The starting design is an antibody Fv set against a carrier domain-containing protein from Frankiaceae. It cradles the target's N-terminal tail between VH and VL, while its CDR loops reach across the neighbouring helices and loops. Every structure and outcome here is a computed prediction, with no affinity measurement behind it.

Target sequence: MGFRDVYEEAVIDAFVRSLADSGAVVTPASDFFLLGGTSVLGAQLVASLRQALPVKVTIRDLFRARSAGALADVLRARAVQP

Starting design: VH: QVQLQQPGTDLVKPGASVKLSCKASGYTFTNHRMHWVKQRPGQGLEWIGNINAFNGETNQNEKFKNKATLTVDKSSSTAYMHLSSLTSEDSAVYYCAIDLDGVAYWGQGTTLTVSS VL: DIVMTQSQKFMSTSVGDRVSVTCKASQNVNNYLAWYQQKPGQSPKALIYSASSRQSGVPDRFTGSGSGTDFTLTISDVQSEDLTEYFCEQSYPRPYTFGGGTKLEIK

Folding the sequences together gives this model.
Amino acid sequence: MGFRDVYEEAVIDAFVRSLADSGAVVTPASDFFLLGGTSVLGAQLVASLRQALPVKVTIRDLFRARSAGALADVLRARAVQP
Amino acid sequence: QVQLQQPGTDLVKPGASVKLSCKASGYTFTNHRMHWVKQRPGQGLEWIGNINAFNGETNQNEKFKNKATLTVDKSSSTAYMHLSSLTSEDSAVYYCAIDLDGVAYWGQGTTLTVSS
Amino acid sequence: DIVMTQSQKFMSTSVGDRVSVTCKASQNVNNYLAWYQQKPGQSPKALIYSASSRQSGVPDRFTGSGSGTDFTLTISDVQSEDLTEYFCEQSYPRPYTFGGGTKLEIK
Repeated sequence: MGFRDVYEEAVIDAFVRSLADSGAVVTPASDFFLLGGTSVLGAQLVASLRQALPVKVTIRDLFRARSAGALADVLRARAVQP
Repeated sequence: QVQLQQPGTDLVKPGASVKLSCKASGYTFTNHRMHWVKQRPGQGLEWIGNINAFNGETNQNEKFKNKATLTVDKSSSTAYMHLSSLTSEDSAVYYCAIDLDGVAYWGQGTTLTVSS
Repeated sequence: DIVMTQSQKFMSTSVGDRVSVTCKASQNVNNYLAWYQQKPGQSPKALIYSASSRQSGVPDRFTGSGSGTDFTLTISDVQSEDLTEYFCEQSYPRPYTFGGGTKLEIK
């Protein structure tokens, strides 16, 4: 991608906010849980994504995808579905 | 088809402000981020920032945080970039651009000339 | 900020030749590398995304390769309309940054 799309940007922003105390650099390959994500931080992340994106977002999506890029891919696929 | 319509030129005086527009059509405006890029002759391309058209949230290049302010108007599917305290260094072509399903689309650019 | 370096500002080539434009990132950008073509007076046109994926409608003679820090755009069987300027761009960390450009000229 020449520019990151709305899904990848929103997920990366949510990772950065949720993991701010870790000091970690977040990339599309970053694993939320390996960088110190918790279920509480994950719930906050999901809530922020629901505010930023026009698609359904669940904590299960985060658990299954783990990385920012993979989560963005799941959410992008939902934008095609009504 | 996807189109990003920008005014071709704008001429302004030093110290003034300008609001550049980018009117989108052919896709769901609120589902994407709008990017803004500056191009000066010989200086190449510089990413200014982007804006989430759904919630108005922005990411900006720190270089431009005190120069450019990005906004959207959902009802008209139009993105705006406000440039303040204009100097000759702001004379450039300004593009809006979008990534739609892996395909990059660019406006034709607005040529801004800052001259006394 | 990641500096994107295109060491050759100008390259001479002939129609029918094979030419390679290089781009070097100052830090790892994984495969978050795009190539653009820009003709005078026009906006950039996307050619390659994700280092090696060709945009829809781009001729097969354009191929991208590389990952990490060293990237190449290869044009096989150069056509007269290919004699213009090419930029690389990284979108891995913000801010996104562009190479200085490489202009292909007729030999």

Numbering is sequential along each chain, and residues without a VH or VL label belong to the target. The tail's F3 sits among VH H35, V37, W47, A97 and W106, while VL CDR3 holds target R4. On the adjoining helix, target E9 and D13 meet VH R33 and VL R94. Farther out, VH F54 rests on target Q51 to P54, and VL Y92 on target T27 and P28.

## Mutant 1

Q: What does VL E89H do to the starting design?

A: The prediction is essentially unchanged. The glutamate lies against target G2, and the histidine hydrogen-bonds to that residue's backbone, while VL Y96 loses contact with target F3. These effects may offset each other. The start remains the running best.

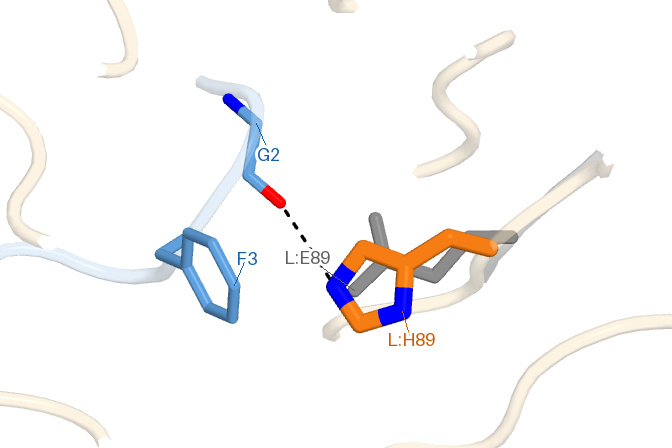
VL E89H beside target G2 and F3, with the old side chain gray, the new one orange and the target's residues blue. Throughout, dashed lines are the polar contacts of just the one model drawn; the text goes by what most predictions agree on, which may be fewer bonds.

## Mutant 2

Q: How does VL E89D + VL R94Y fare?

A: It brings a large predicted loss. The mutant cannot be placed reliably on the target, so only the old contacts offer clues. VL E89 touched target G2, and VL R94 formed salt bridges with target E9 and D13. Tyrosine cannot supply that positive charge, a likely cause, although the shorter acid at VL 89 may contribute.

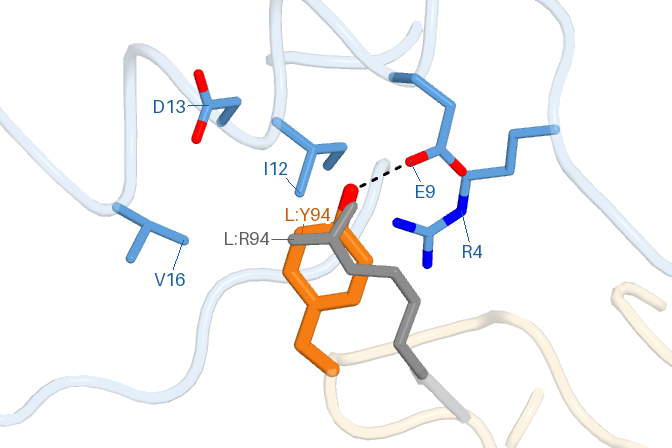
VL R94Y with target R4, E9, I12, D13 and V16.

## Mutant 3

Q: What follows from VH N31G + VH E57V + VL Y32L?

A: The result is a predicted loss, with no dependable binding geometry. VH N31 only grazed the target, but VH E57 paired with target R17, and VL Y32 lay against target R4, E8 and P28, hydrogen-bonding to E8. Valine and leucine cannot make these polar interactions, which may explain the combined result.

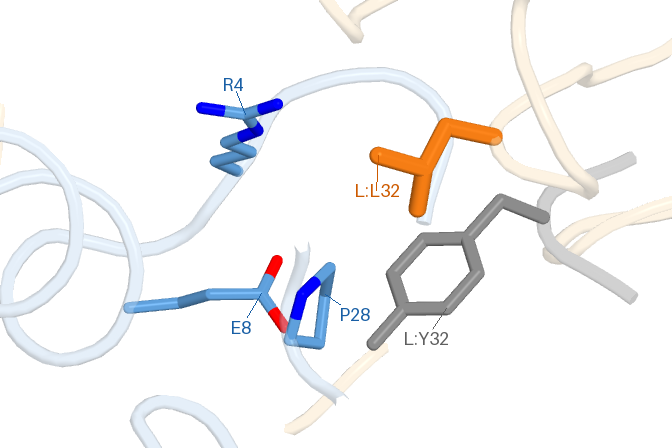
VL Y32L with target R4, E8 and P28.

## Mutant 4

Q: Does VH N31P shift the prediction?

A: It comes out about level with the running best. In VH CDR1, the asparagine brushed target V6, Y7 and P54. Proline sits more fully against V6 and P54, and VL S91 picks up contact with target F3. Added contact does not always improve a design, and the change is not kept.

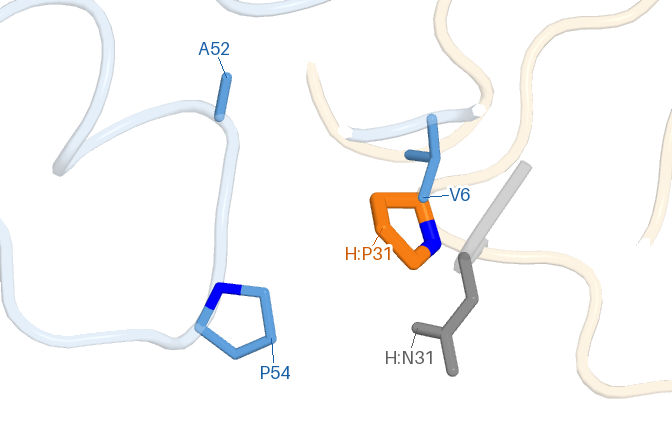
VH N31P with target V6, A52 and P54, the old binder laid onto the new pose.

## Mutant 5

Q: What happens with VH A97S + VL A34V + VL R94Y?

A: A large predicted loss follows, and the placement becomes uncertain. VH A97 lined the pocket for target F3, and VL A34 lay just within reach of target G2, so added polarity or bulk could disturb the tail. As in mutant 2, the salt bridges from VL R94 to target E9 and D13 are removed. The repeat points toward that arginine, though neither mutant isolates it.

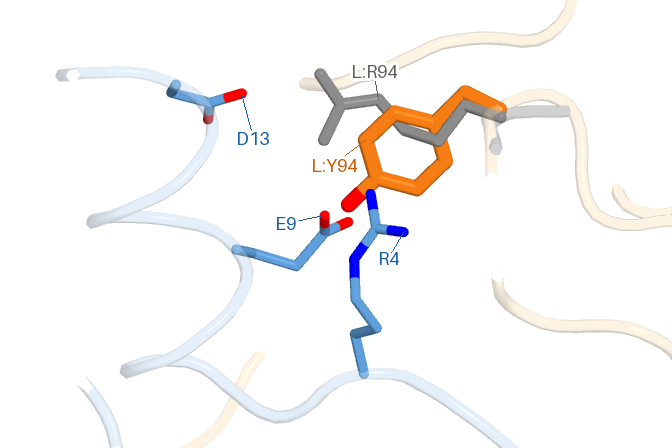
VL R94Y with target R4, E9 and D13, the mutant laid onto the earlier design's pose.

## Mutant 6

Q: How does VH E57R + VL Y92Q compare with the running best?

A: It registers a predicted loss, and its contacts cannot be read with confidence. VH E57 formed a salt bridge with target R17, which an arginine would tend to repel. VL Y92 laid its ring on target T27 and P28, a surface glutamine probably covers less well. Either change could be responsible.

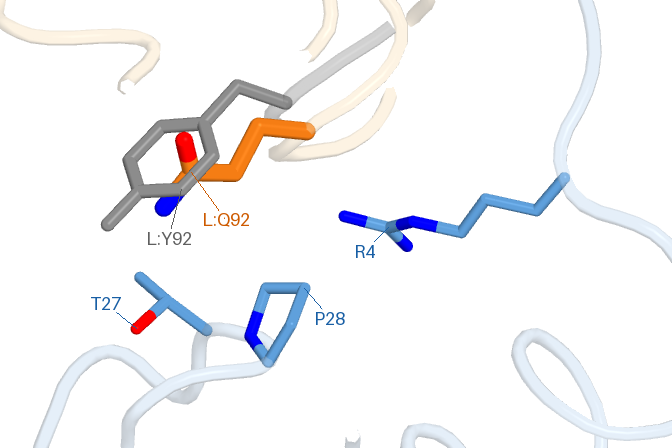
VL Y92Q with target R4, T27 and P28.

## Mutant 7

Q: What is the effect of VH H32Y + VL E89T?

A: Neither gain nor loss is predicted. VH 32 only skims target V6 with either ring. Threonine at VL 89 keeps little of glutamate's contact with target G2, but VL Y36 now meets G2 and VL S91 meets target F3, perhaps compensating. Neither change is carried forward.

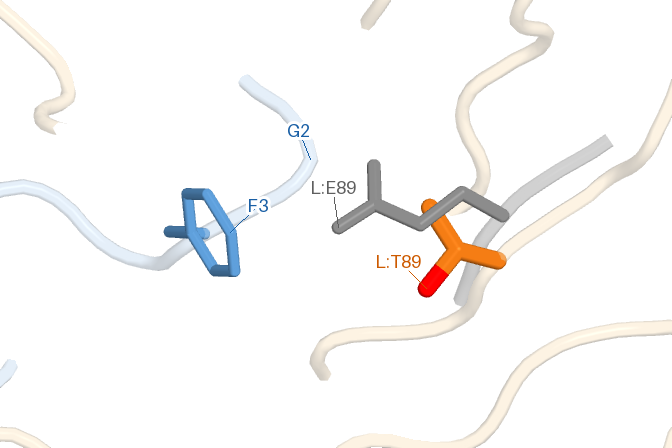
VL E89T with target G2 and F3.

## Mutant 8

Q: Where does VL S91K leave the design?

A: This single change causes a large predicted loss. The serine hydrogen-bonded to target R4 through its backbone, which lysine could in principle also do. With no trustworthy structure for the mutant, the reason is an inference: a long, positive side chain probably crowds the tail and repels R4.

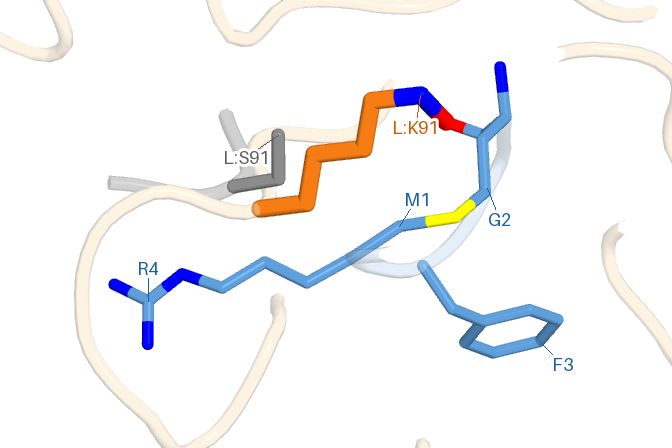
VL S91K with target M1, G2, F3 and R4.

## Mutant 9

Q: What comes of VH N52D + VH D101F + VL Y92F?

A: Together they give a predicted loss and no settled pose. VH N52 hydrogen-bonded to the backbone of target A52, and aspartate cannot stand in as a donor. VH D101 had no steady target contact, and phenylalanine at VL 92 retains the ring that covered target T27 and P28. The VH 52 change is a plausible suspect, but the effects cannot be separated.

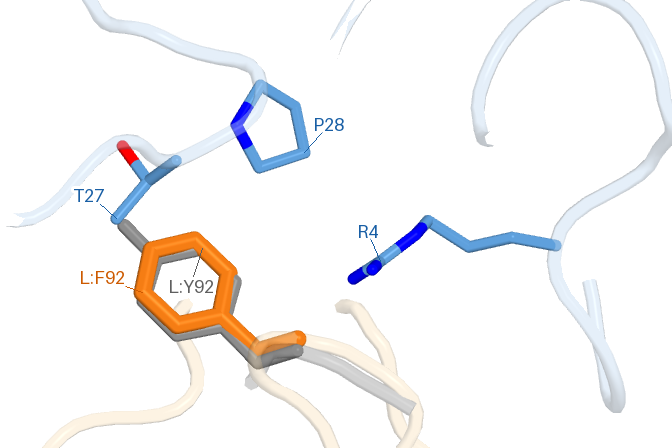
VL Y92F with target R4, T27 and P28, the mutant laid onto the earlier design's pose.

## Mutant 10

Q: How does VH N31Q + VH E57K + VL Y92N turn out?

A: The prediction is a loss, with the binding arrangement unresolved. VH N31 had only glancing contacts. The other changes echo mutant 6, putting a positive charge where VH E57 faced target R17 and removing the ring over target T27 and P28. At least one of those original features seems to matter.

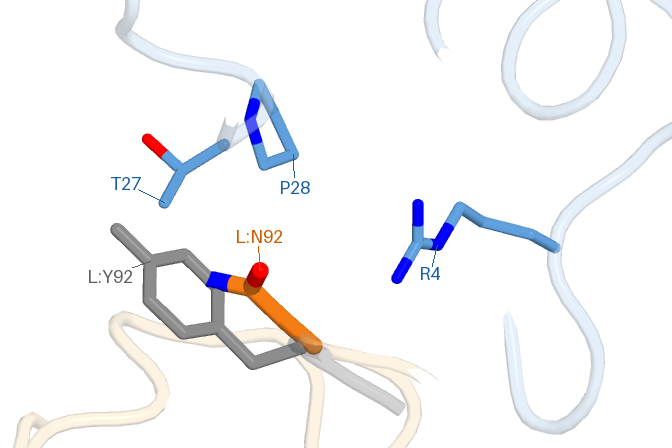
VL Y92N with target R4, T27 and P28.

## Mutant 11

Q: What does VL Y96Q do on its own?

A: It produces a predicted loss. This VL CDR3 tyrosine pressed against target F3 and R4 while hydrogen-bonding to R4 and E9, linking tail and helix. Glutamine's contacts are uncertain, but a flexible amide probably cannot replace both the ring and its well-placed hydroxyl.

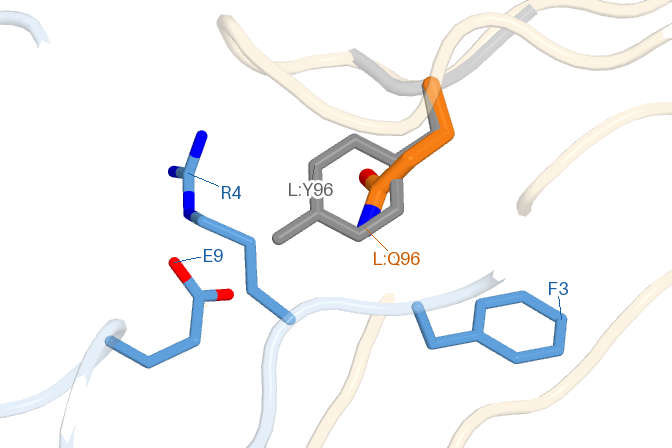
VL Y96Q with target F3, R4 and E9, the mutant laid onto the earlier design's pose.

## Mutant 12

Q: How does the design respond to VL Y32R?

A: The prediction holds about steady. Arginine replaces the tyrosine's hydrogen bond to target E8 with a salt bridge and still touches target P28, though it gives up R4. Serving both E8 and P28 may be enough here. The start is still the running best.

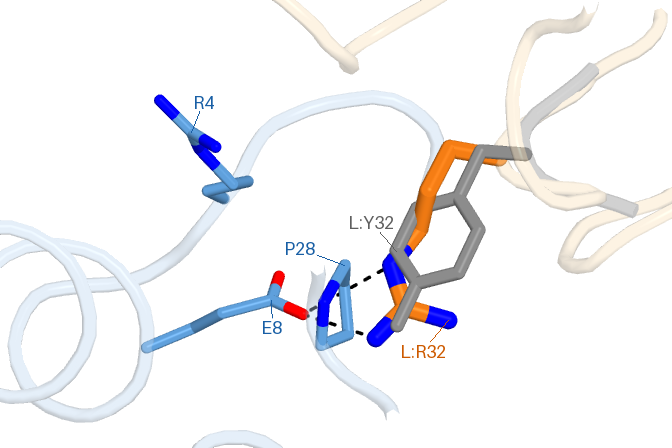
VL Y32R with target R4, E8 and P28.

## Mutant 13

Q: What results from VH N55R + VL Y49S + VL Y96H?

A: A loss is predicted, and no reliable complex emerges. VH N55 rested on target A52, VL Y49 on target M1, and VL Y96 engaged target F3, R4 and E9. Shrinking both tyrosines plausibly loosens the hold on the tail, consistent with mutant 11, though the new arginine may also play a part.

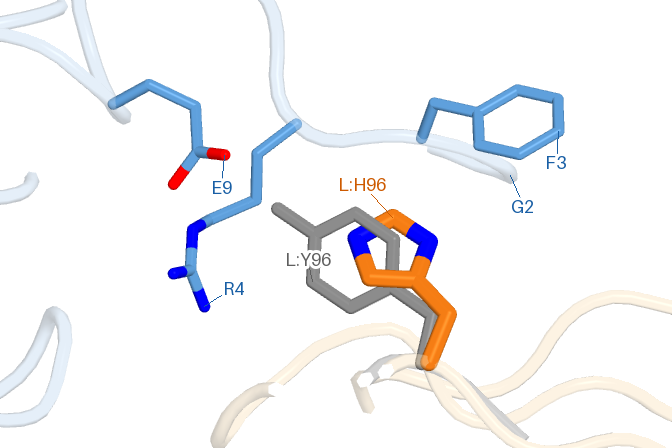
VL Y96H with target G2, F3, R4 and E9, the mutant laid onto the earlier design's pose.

## Mutant 14

Q: What is the outcome of VL P93V?

A: It delivers a large predicted gain. The proline hardly reached target R4, whereas valine settles against target V25, a hydrophobic partner in a nearby loop. Removing proline may also let VL CDR3 adjust. VL S91 loses its backbone hydrogen bond to R4 and gains contact with target F3, but that contact also appeared without benefit in mutants 4 and 7. This mutant becomes the running best.

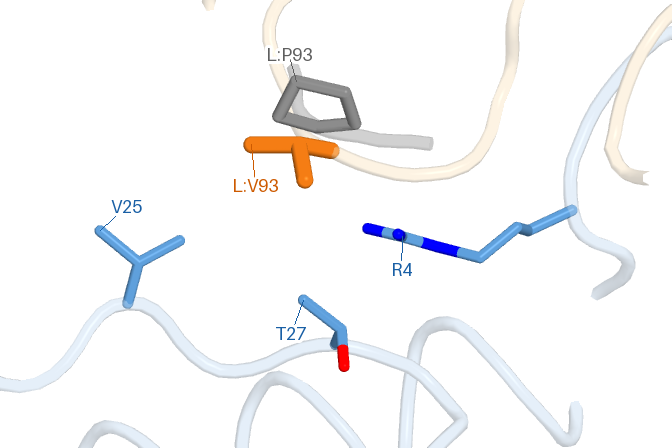
VL P93V with target R4, V25 and T27.

## Mutant 15

Q: With VL V93 in place, how does VH G102N + VH A104D + VL Y92W fare?

A: The combination earns a predicted gain. Tryptophan loses a hydrogen bond that the tyrosine made to target T27 in the running best, but keeps the backbone bond to target R4 and spreads over T27, P28 and A29. In VH CDR3, the asparagine lies against target M1, which glycine only grazed, and the aspartate just reaches M1.

Elsewhere, VL S91 regains its bond to R4, VL V93 adds contact with T27, and VH A97 loses touch with target F3. Broader coverage of loop and tail may explain the gain, with no single change established as the cause. All three join the running best.

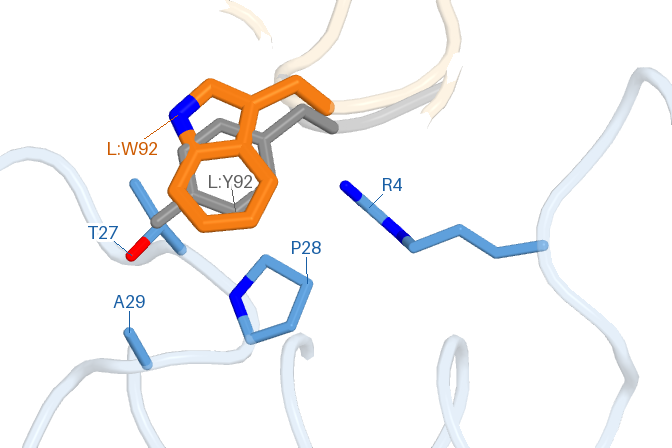
VL Y92W with target R4, T27, P28 and A29.

## Mutant 16

Q: What does VH R33Y + VH D99L bring?

A: A gain is predicted. The arginine touched target E9 and formed a salt bridge with D13. Tyrosine instead lies along target V6, E9, A10 and D13, hydrogen-bonding to D13. At VH 99, the aspartate touched target M1 and, in the running best, bonded to the backbone of F3. Leucine gives up that bond and nestles against M1, F3 and D5.

Around them, VH D104 bonds to the backbone of target G2, VH A97 regains F3 as VH W47 loses it, and VH E57 rests on target R17, no longer close to the like-charged D13. Fuller packing appears to outweigh the lost polar interactions, though the credit cannot be divided. Both changes enter the running best.

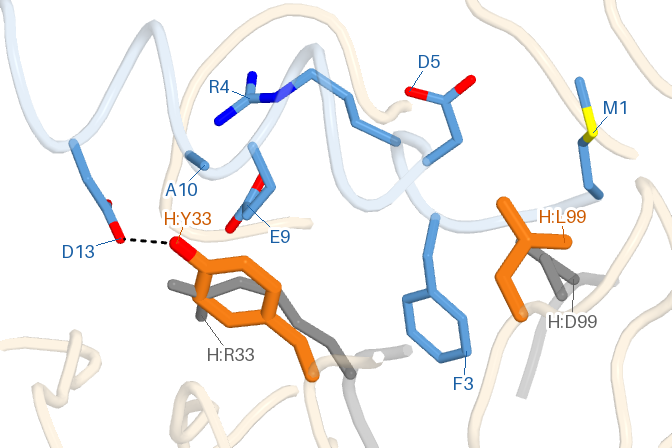
VH R33Y + VH D99L with target M1, F3, R4, D5, E9, A10 and D13.

## Mutant 17

Q: What happens with VL A34S + VL W92H + VL Y96F?

A: The outcome is a predicted loss. Serine bonds to the backbone of target M1, which alanine only brushed, and VH W47 regains target F3. However, histidine keeps the backbone bond to target R4 and contact with T27 while surrendering P28 and A29. Phenylalanine still meets F3 and R4 but lacks the hydroxyl that bonded to R4 and E9. These sacrifices probably outweigh the additions, and the changes are dropped.

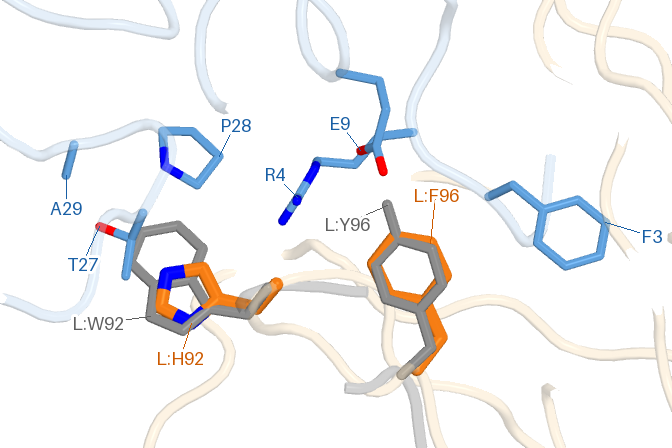
VL W92H + VL Y96F with target F3, R4, E9, T27, P28 and A29.

## What this target wants

The best design overall is mutant 16, a large predicted gain over the start, with a confidently modelled interface. It carries VH R33Y + VH D99L + VH G102N + VH A104D + VL Y92W + VL P93V.

Final design: VH: QVQLQQPGTDLVKPGASVKLSCKASGYTFTNHYMHWVKQRPGQGLEWIGNINAFNGETNQNEKFKNKATLTVDKSSSTAYMHLSSLTSEDSAVYYCAILLDNVDYWGQGTTLTVSS VL: DIVMTQSQKFMSTSVGDRVSVTCKASQNVNNYLAWYQQKPGQSPKALIYSASSRQSGVPDRFTGSGSGTDFTLTISDVQSEDLTEYFCEQSWVRPYTFGGGTKLEIK

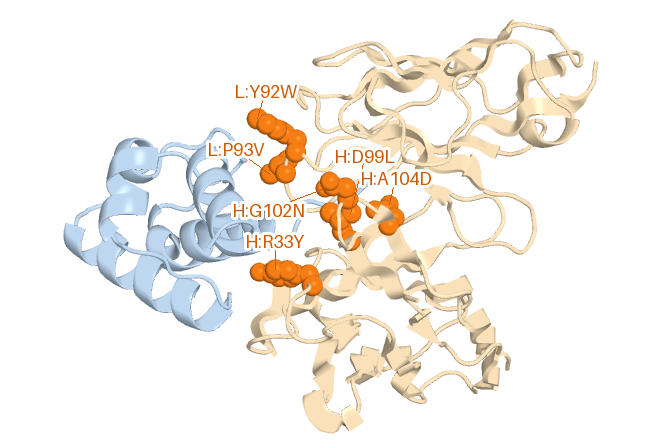
The final complex, with the target pale blue, the binder pale orange and the side chains that differ from the start as orange spheres.

At the target's tail, the predictions favor a snug, largely nonpolar pocket for F3, lined by VH H35, A97, L99 and W106 and by VL Y96, with VH N102, VH D104 and VL Y49 around target M1. Tyrosine suits VL 96, probably because it offers both packing and hydrogen bonds, and small serine is much preferred to lysine at VL 91.

On the target loop from V25 to A29, they favor hydrophobic coverage. Valine at VL 93 is the only gain traced to a single change, and the broad ring of tryptophan at VL 92 belongs to a favored combination.

Along the helix, they favor VL R94 opposite target E9 and D13, VH E57 opposite target R17, and tyrosine at VH 33, at least alongside VH L99. There is some latitude at VH 31, VH 32 and VL 89, and VL 32 accepts tyrosine or arginine facing target E8.

The predictions argue against a long positive side chain at VL 91 and against replacing VL Y96. On the evidence of combined changes, they also disfavor removing the charge of VL R94, reversing that of VH E57, or putting a smaller polar residue at VL 92.